# Changing a nanobody against a CENP-V/GFA domain-containing protein

The target is a CENP-V/GFA domain-containing protein from Actinomycetota: MNNGKTSNQTVNSQVTGSCACGNIRFRIKGELRDVVNCHCDPCRHWTGHFMAGTSTQIENFFFESDSTLTWWNRTEEVKYGFCSNCGSSLFWEDRGRDKTRAITAGALDPPTGLKTVLNIFSNSVSDYHQLDERIDATSDDLPADQKADRSA

The starting nanobody, numbered sequentially along its chain: QVQLVESGGGSVQAGGSLRLSCAASGVTGYITNAGWFRQAPGKQREFVAAINILWFDTYYADSVKGRFTITRDNAKNTMYLQMDSLKPEDTAVYYCNAVRLKKGSGEENYWGQGTQVTVSS

Predicted complex (target, then binder):
Amino acid sequence: MNNGKTSNQTVNSQVTGSCACGNIRFRIKGELRDVVNCHCDPCRHWTGHFMAGTSTQIENFFFESDSTLTWWNRTEEVKYGFCSNCGSSLFWEDRGRDKTRAITAGALDPPTGLKTVLNIFSNSVSDYHQLDERIDATSDDLPADQKADRSA
Amino acid sequence: QVQLVESGGGSVQAGGSLRLSCAASGVTGYITNAGWFRQAPGKQREFVAAINILWFDTYYADSVKGRFTITRDNAKNTMYLQMDSLKPEDTAVYYCNAVRLKKGSGEENYWGQGTQVTVSS
């Protein structure tokens, strides 16, 4: 049974997303990493709970509108992207990781096909919050972007 | 328990191509990196190529850059190493590797049993 398309069918899985007011809209044409929750102090304060983050390669990320997109340089290396109209927390960027864009998973339109796979900075989880023990947790940041040659 | 199974090894003449596969099963927890290492007779195991799953970056040893390409298929939990323009120096047992975060802190490495690649001149 065929899916009924043209003789040369291209299947593009796309996930879309936006800020709450819709002034920022975007589309991802490609792979999204499963969701990692960051509980570090800056992410808790910025989001009001924790940053549920996914990411994609920059070449697979496309804005449809970005007129209210505003960046806050938290450090010389790290900046947070948000909507200046509605305040939605949307993006995280690191100067040393310019090939990817991290996106708050809550900005994505379901279905995403994603699942939460990891909690990082788990020792910084606030006292009102109990993590689901079925999801792996580490007290550390994500490992640095480097090859796995140390294991040999 | 994470288990890795390599396939696709074999013999080929110099200049030829091979494609190695590494299928993962029993995956629990979070895999951050996956890659390929190789060991030639009388030498230490050396890095060949890796994918950083967290950051989508790929890395290659200088000796294979431009000739080898690492890719993965998340739906099949399978990683591939396309090896083109093979040289006799590429003859080795090739091992796939995956790195899993340990609960709490640290990392665990998982290794396949290896697949032989032989490149004849």

All structures and binding effects here are computed predictions, not measurements.

## G29F/Y30H/E107D

In the binder's CDR1, G29 grazes target D136 and Y30 rests on target V117. In CDR3, E107 forms a salt bridge with target R150. The variant is predicted to bind less tightly than the running best, the starting sequence. No reliable pose emerges, and the three changes cannot be judged separately.

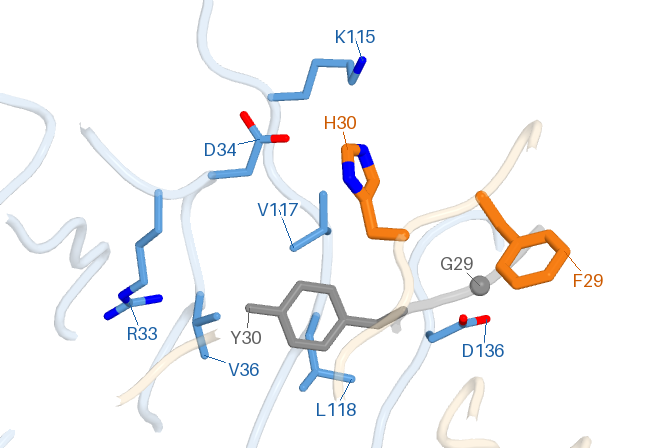
Y30H and G29F near target V117 and D136, with old side chains gray, new ones orange and target residues blue. Dashes in these pictures mark polar contacts in a single prediction; some don't hold up in repeat predictions, and the text doesn't count them.

## Y30H

This candidate changes only the tyrosine on target V117. The predicted effect on binding is a reduction, again without a dependable pose. Histidine is smaller and more polar, so it probably covers the hydrophobic valine poorly.

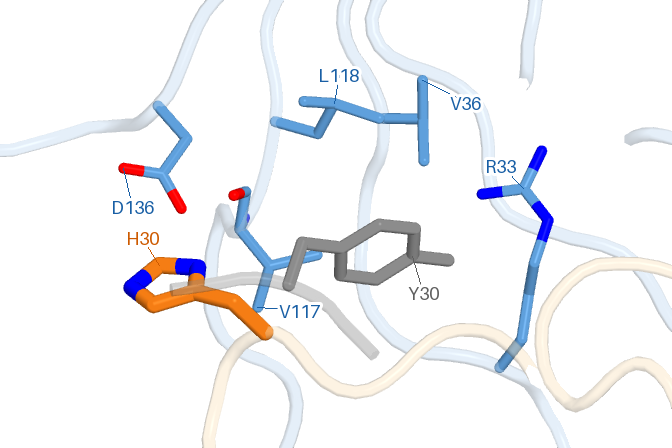
Y30H near target V36, V117 and L118.

## D57K

Binder D57, in CDR2, lies close to another negative charge, target D145. Reversing its charge has essentially no predicted effect. K57 forms a salt bridge with D145 as the pose shifts, but the cost of stripping water from both charges may cancel the benefit. D57 stays.

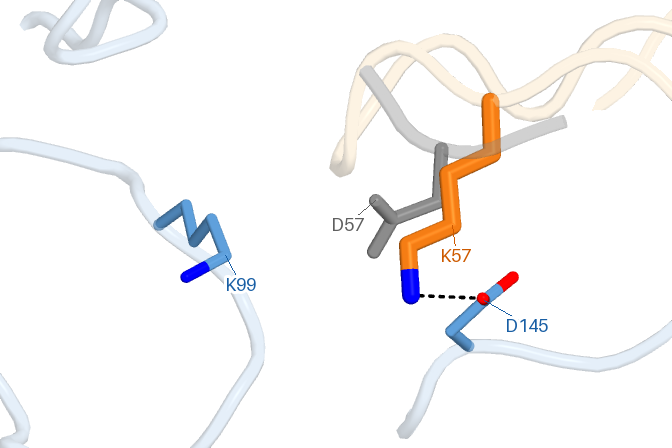
D57K with target K99 and D145.

## Y30K/D57E

These changes replace the ring on target V117 and lengthen the acid beside target D145. The modelled consequence is a loss of binding, with no convincing pose. Lysine may suit the valine poorly while glutamate preserves the repulsion, but neither is tested alone.

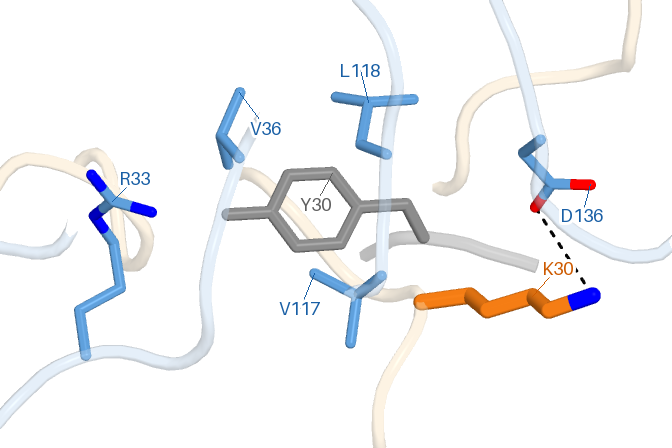
Y30K near target V117 and L118.

## L54I

L54, in CDR2, packs against target L142 and P143. The sequence containing L54I is predicted to bind more tightly and becomes the running best. Isoleucine keeps the same partners in a shifted pose. Branching nearer the backbone may improve the fit, though the contacts alone do not explain the gain.

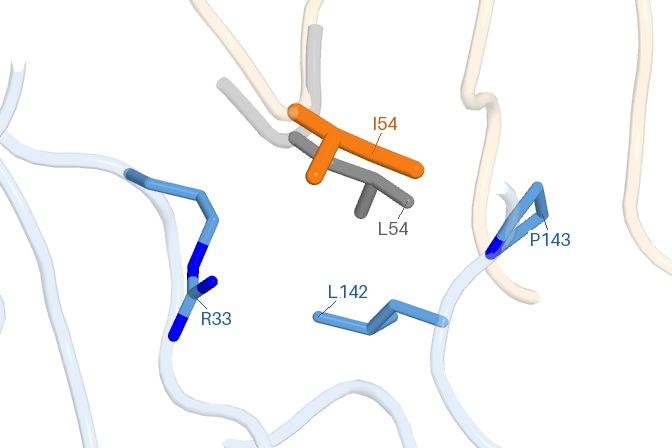
L54I with target R33, L142 and P143.

## Y30N/Y59A

Binder Y30 now touches target V36, V117, L118 and L142. Y59, in CDR2, hydrogen-bonds to target D145 and lies along Q146 and K147. We would expect this variant to bind far more weakly than the running best. It has no reliable pose, plausibly because two broad aromatic surfaces disappear together.

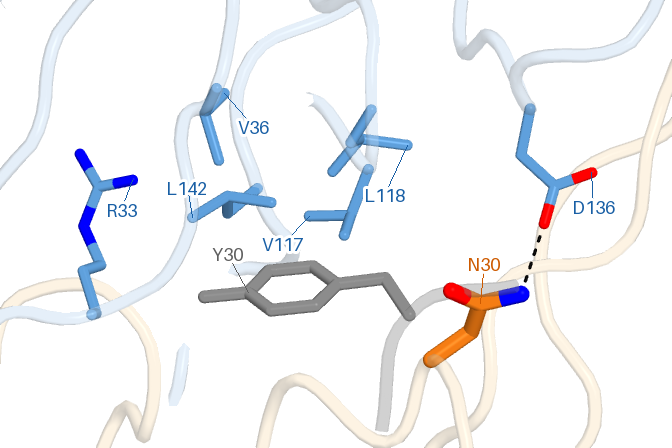
Y30N near target V36, V117, L118 and L142.

## Y59F/G104V

Y59F removes the hydroxyl from the tyrosine bonded to target D145, while G104V alters a CDR3 residue whose backbone bonds to target T138. The complex is predicted to be about as tight as the running best, which stays.

In the shifted pose, F59 touches only target Q146, V104 has no lasting partner, and binder I54 leaves target L142 and P143. New hydrogen bonds may compensate, from binder Y30 to target D136 and from binder N52 to target D141.

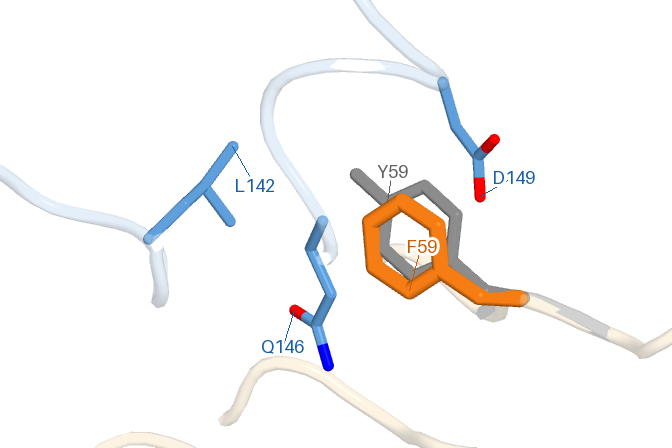
Y59F with target L142, Q146 and D149, the old binder overlaid on the new pose.

## G29A/I54L/N97K

Binder G29 and N97 only brush target D136 and R150, respectively, while I54 sits on target L142 and P143. The predicted effect of changing all three is weaker binding.

A29 reaches target V117 and K97 forms a salt bridge with target D149, but L54 trades target P143 for R33, and binder Y30 loses target V36. Undoing L54I is a plausible cause, though it is not isolated here.

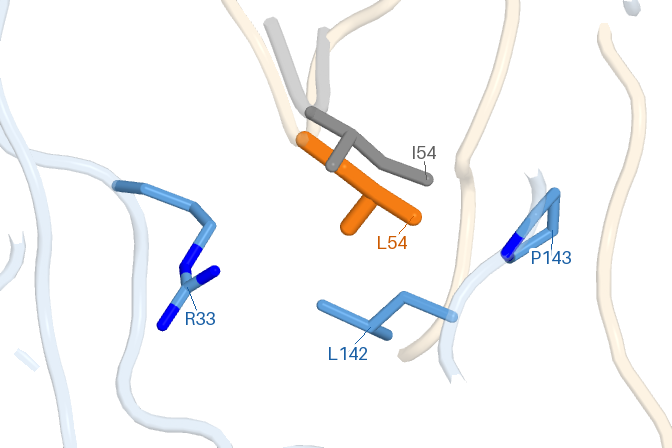
I54L with target R33, L142 and P143.

## I53G/W55Y

In CDR2, I53 scarcely meets target R33, while W55 packs on target R97 and D145 and bonds to the backbone of P143. The pair is predicted to be favorable and is carried forward.

The pose shifts: Y55 lies against target W92, R97 and D141 and hydrogen-bonds to D141, while the backbone of binder I54 bonds to target R33. Tyrosine seems suited to this mixed aromatic and polar site, and glycine may let the loop adjust, so the credit could belong to either.

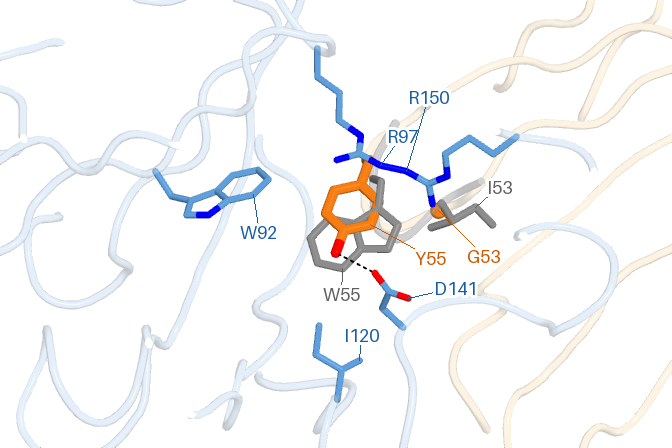
W55Y and I53G with target W92, R97 and D141, the old binder overlaid on the new pose.

## R100S/K102L/K103V

In CDR3, R100 forms a salt bridge with target D136, K102 skims target A137 and T138, and K103 pairs backbone to backbone with A137. The computed consequence is a large loss, with no trustworthy pose. Removing three positive charges beside an acidic stretch of the target, including the salt bridge, is a likely reason.

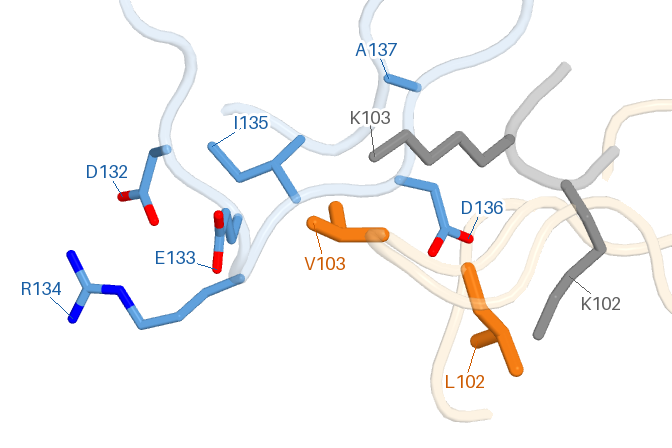
K103V and K102L near target D132 through A137, the variant overlaid on the earlier pose.

## T32S/Y55D/G104H

Binder T32 lightly touches target L118, L142 and P143, Y55 occupies the site by target W92 and D141, and the backbone of G104 bonds to target S139. This sequence is predicted to bind much more loosely, and no pose is dependable. D55 would remove a ring and put negative charge beside D141, although the other changes may contribute.

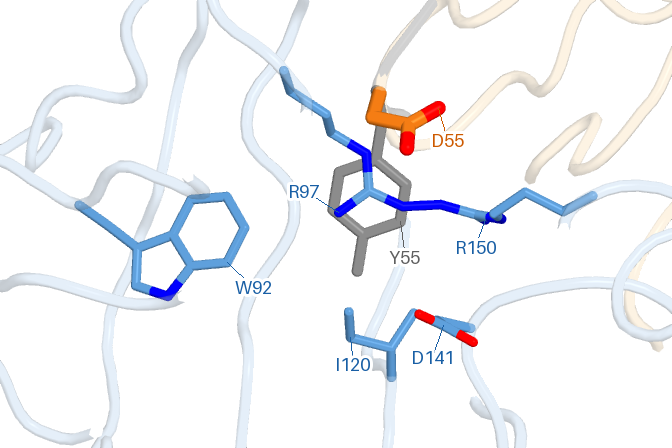
Y55D near target W92, R97 and D141, the variant overlaid on the earlier pose.

## F56W/L101S/E107K

F56, in CDR2, rests on target R33. In CDR3, L101 packs on target T138, L142 and P143, and E107 contacts target P143 and A144 near the like-charged D145. We would expect stronger binding from this variant, which becomes the running best.

W56 spreads across target E31, R33, T56 and Q57, while S101 and K107 make only glancing contact. The pose shifts, bringing target M1 and N2 against the binder's framework and CDR1. The larger ring and relief of charge repulsion may both help, but their shares are unknown.

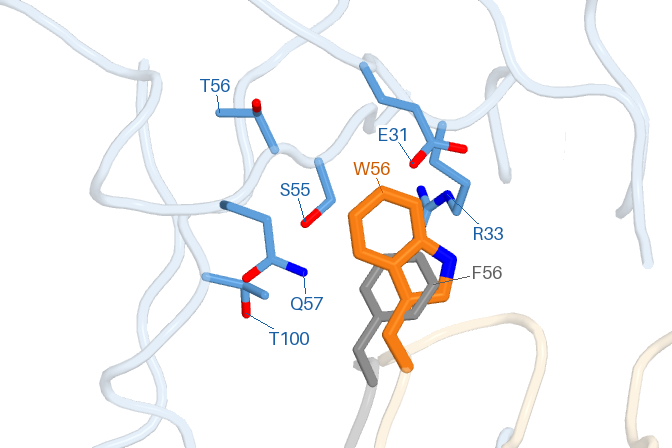
F56W with target E31, R33, T56 and Q57.

## Y30F/N33F/K102I

Binder Y30 packs on target N2, V117 and L118, with its backbone bonded to D136. Binder N33 hydrogen-bonds to target Q146, and K102 grazes target D136 and A137. The variant is predicted to bind about as tightly as the running best and is not kept.

F30 retains V117 and L118, and I102 remains peripheral. F33 gains packing on target L142, P143, Q146 and R150, perhaps only enough to offset its lost hydrogen bond.

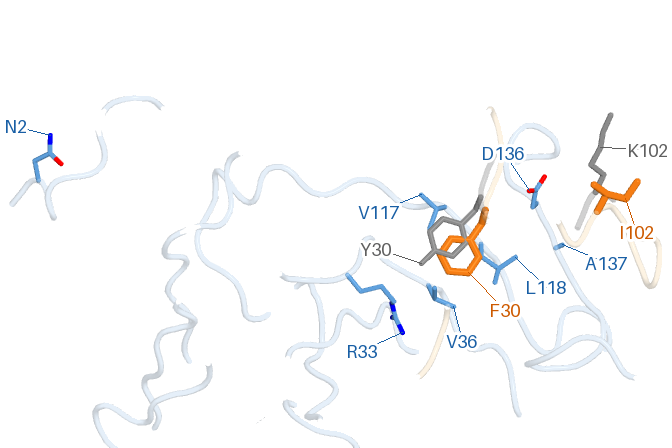
Y30F and K102I with target V117, L118, D136 and A137.

## T32S

T32, in CDR1, now packs against target L118. The predicted effect of removing its methyl group is a reduction in binding. S32 loses L118 and only brushes target P143, while binder Y30 and I31 lose contacts with target N2. The methyl probably helps seat CDR1 on the leucine.

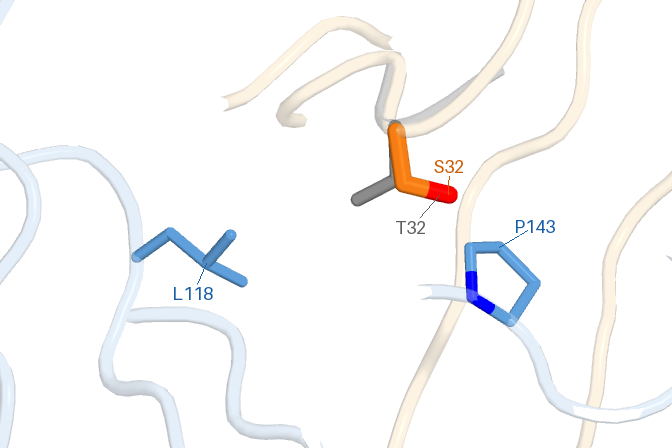
T32S with target L118 and P143.

## N52Q/R100W

Binder N52 lies against target L142, and R100 holds the salt bridge with target D136. The pair is predicted to be strongly unfavorable, leaving no credible pose. As with the earlier R100S combination, losing the salt bridge is a likely cause, though the longer Q52 may also fit poorly.

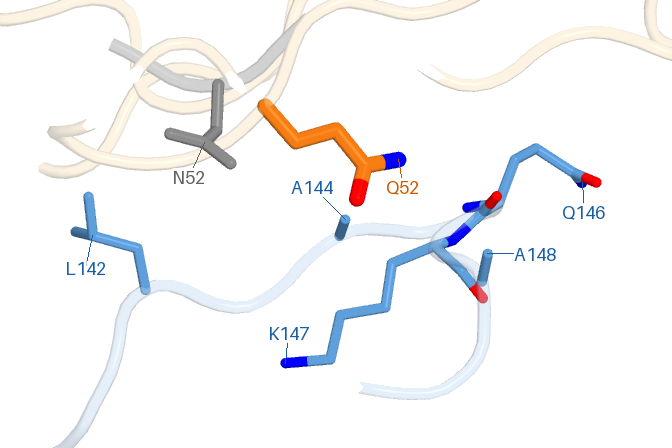
N52Q near target L142, A144 and Q146.

## Y30F/N33F

These changes revisit the binder's tyrosine on target V117 and L118 and its asparagine bonded to target Q146, leaving K102 intact. The model shows no real difference in binding, and the running best stays. F30 keeps both hydrophobic partners and F33 covers target L142, P143 and Q146, but binder T32 loses L118, so gains and losses may balance.

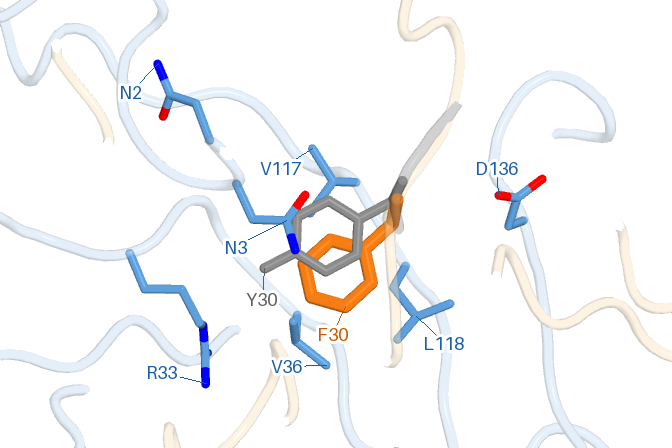
Y30F with target N3, V117, L118 and D136.

## Y30F

This candidate removes only the hydroxyl from the binder's ring on target V117 and L118. The sequence is predicted to bind with essentially unchanged tightness, so Y30 stays. F30 keeps both residues, swaps target N2 for N3 and loses the backbone bond to target D136. Given the Y30H result, a hydrophobic ring appears to matter more than the hydroxyl.

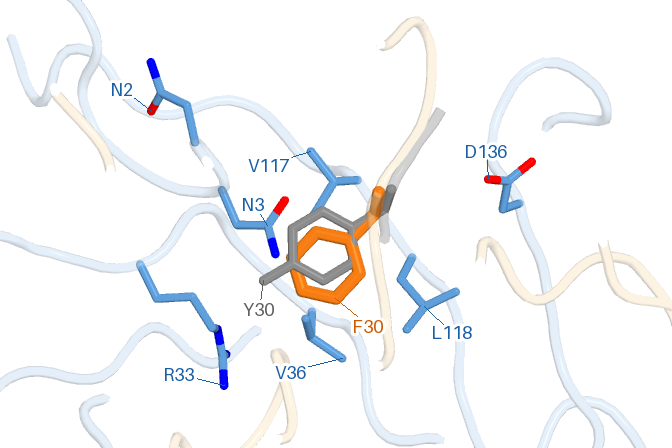
Y30F with target N2, N3, V117 and L118.

## The final design and what the target wants

The best design overall carries I53G/L54I/W55Y/F56W/L101S/E107K: QVQLVESGGGSVQAGGSLRLSCAASGVTGYITNAGWFRQAPGKQREFVAAINGIYWDTYYADSVKGRFTITRDNAKNTMYLQMDSLKPEDTAVYYCNAVRSKKGSGKENYWGQGTQVTVSS

It is predicted to bind far better than the starting nanobody, with moderate confidence in the modelled interface.

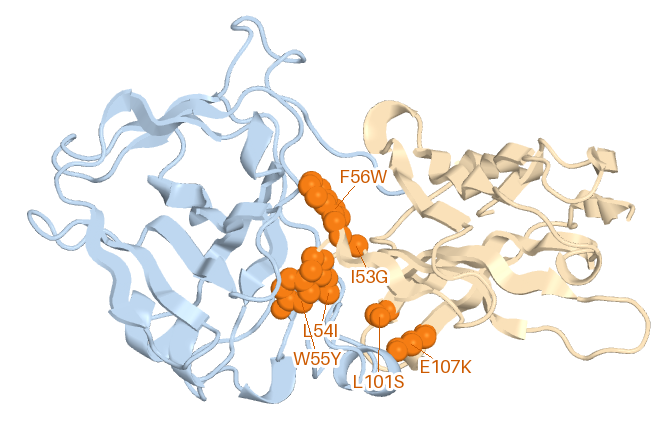
The final complex, target pale blue and binder pale orange, with changed side chains as orange spheres.

In CDR1, the predictions favor tyrosine or phenylalanine at position 30, over target V117 and L118, and threonine at 32, against L118. In CDR2, they favor isoleucine at 54, tyrosine at 55 by target W92, R97 and D141, and tryptophan at 56 across target E31, R33, T56 and Q57. Support for the last two comes from combined changes, as does that for G53, S101 and K107.

Salt bridges complete the modelled interface: binder R100 with target D136, binder R72 with target E31, and binder D57 with target R97. Of these, R100 looks worth preserving, although it is never changed alone.

The predictions argue against histidine at 30 and serine at 32. From combinations, they also caution against lysine or asparagine at 30, aspartate at 55, and removing the positive charges at 100, 102 and 103 together. An added contact, as with N33F or D57K, need not improve predicted binding.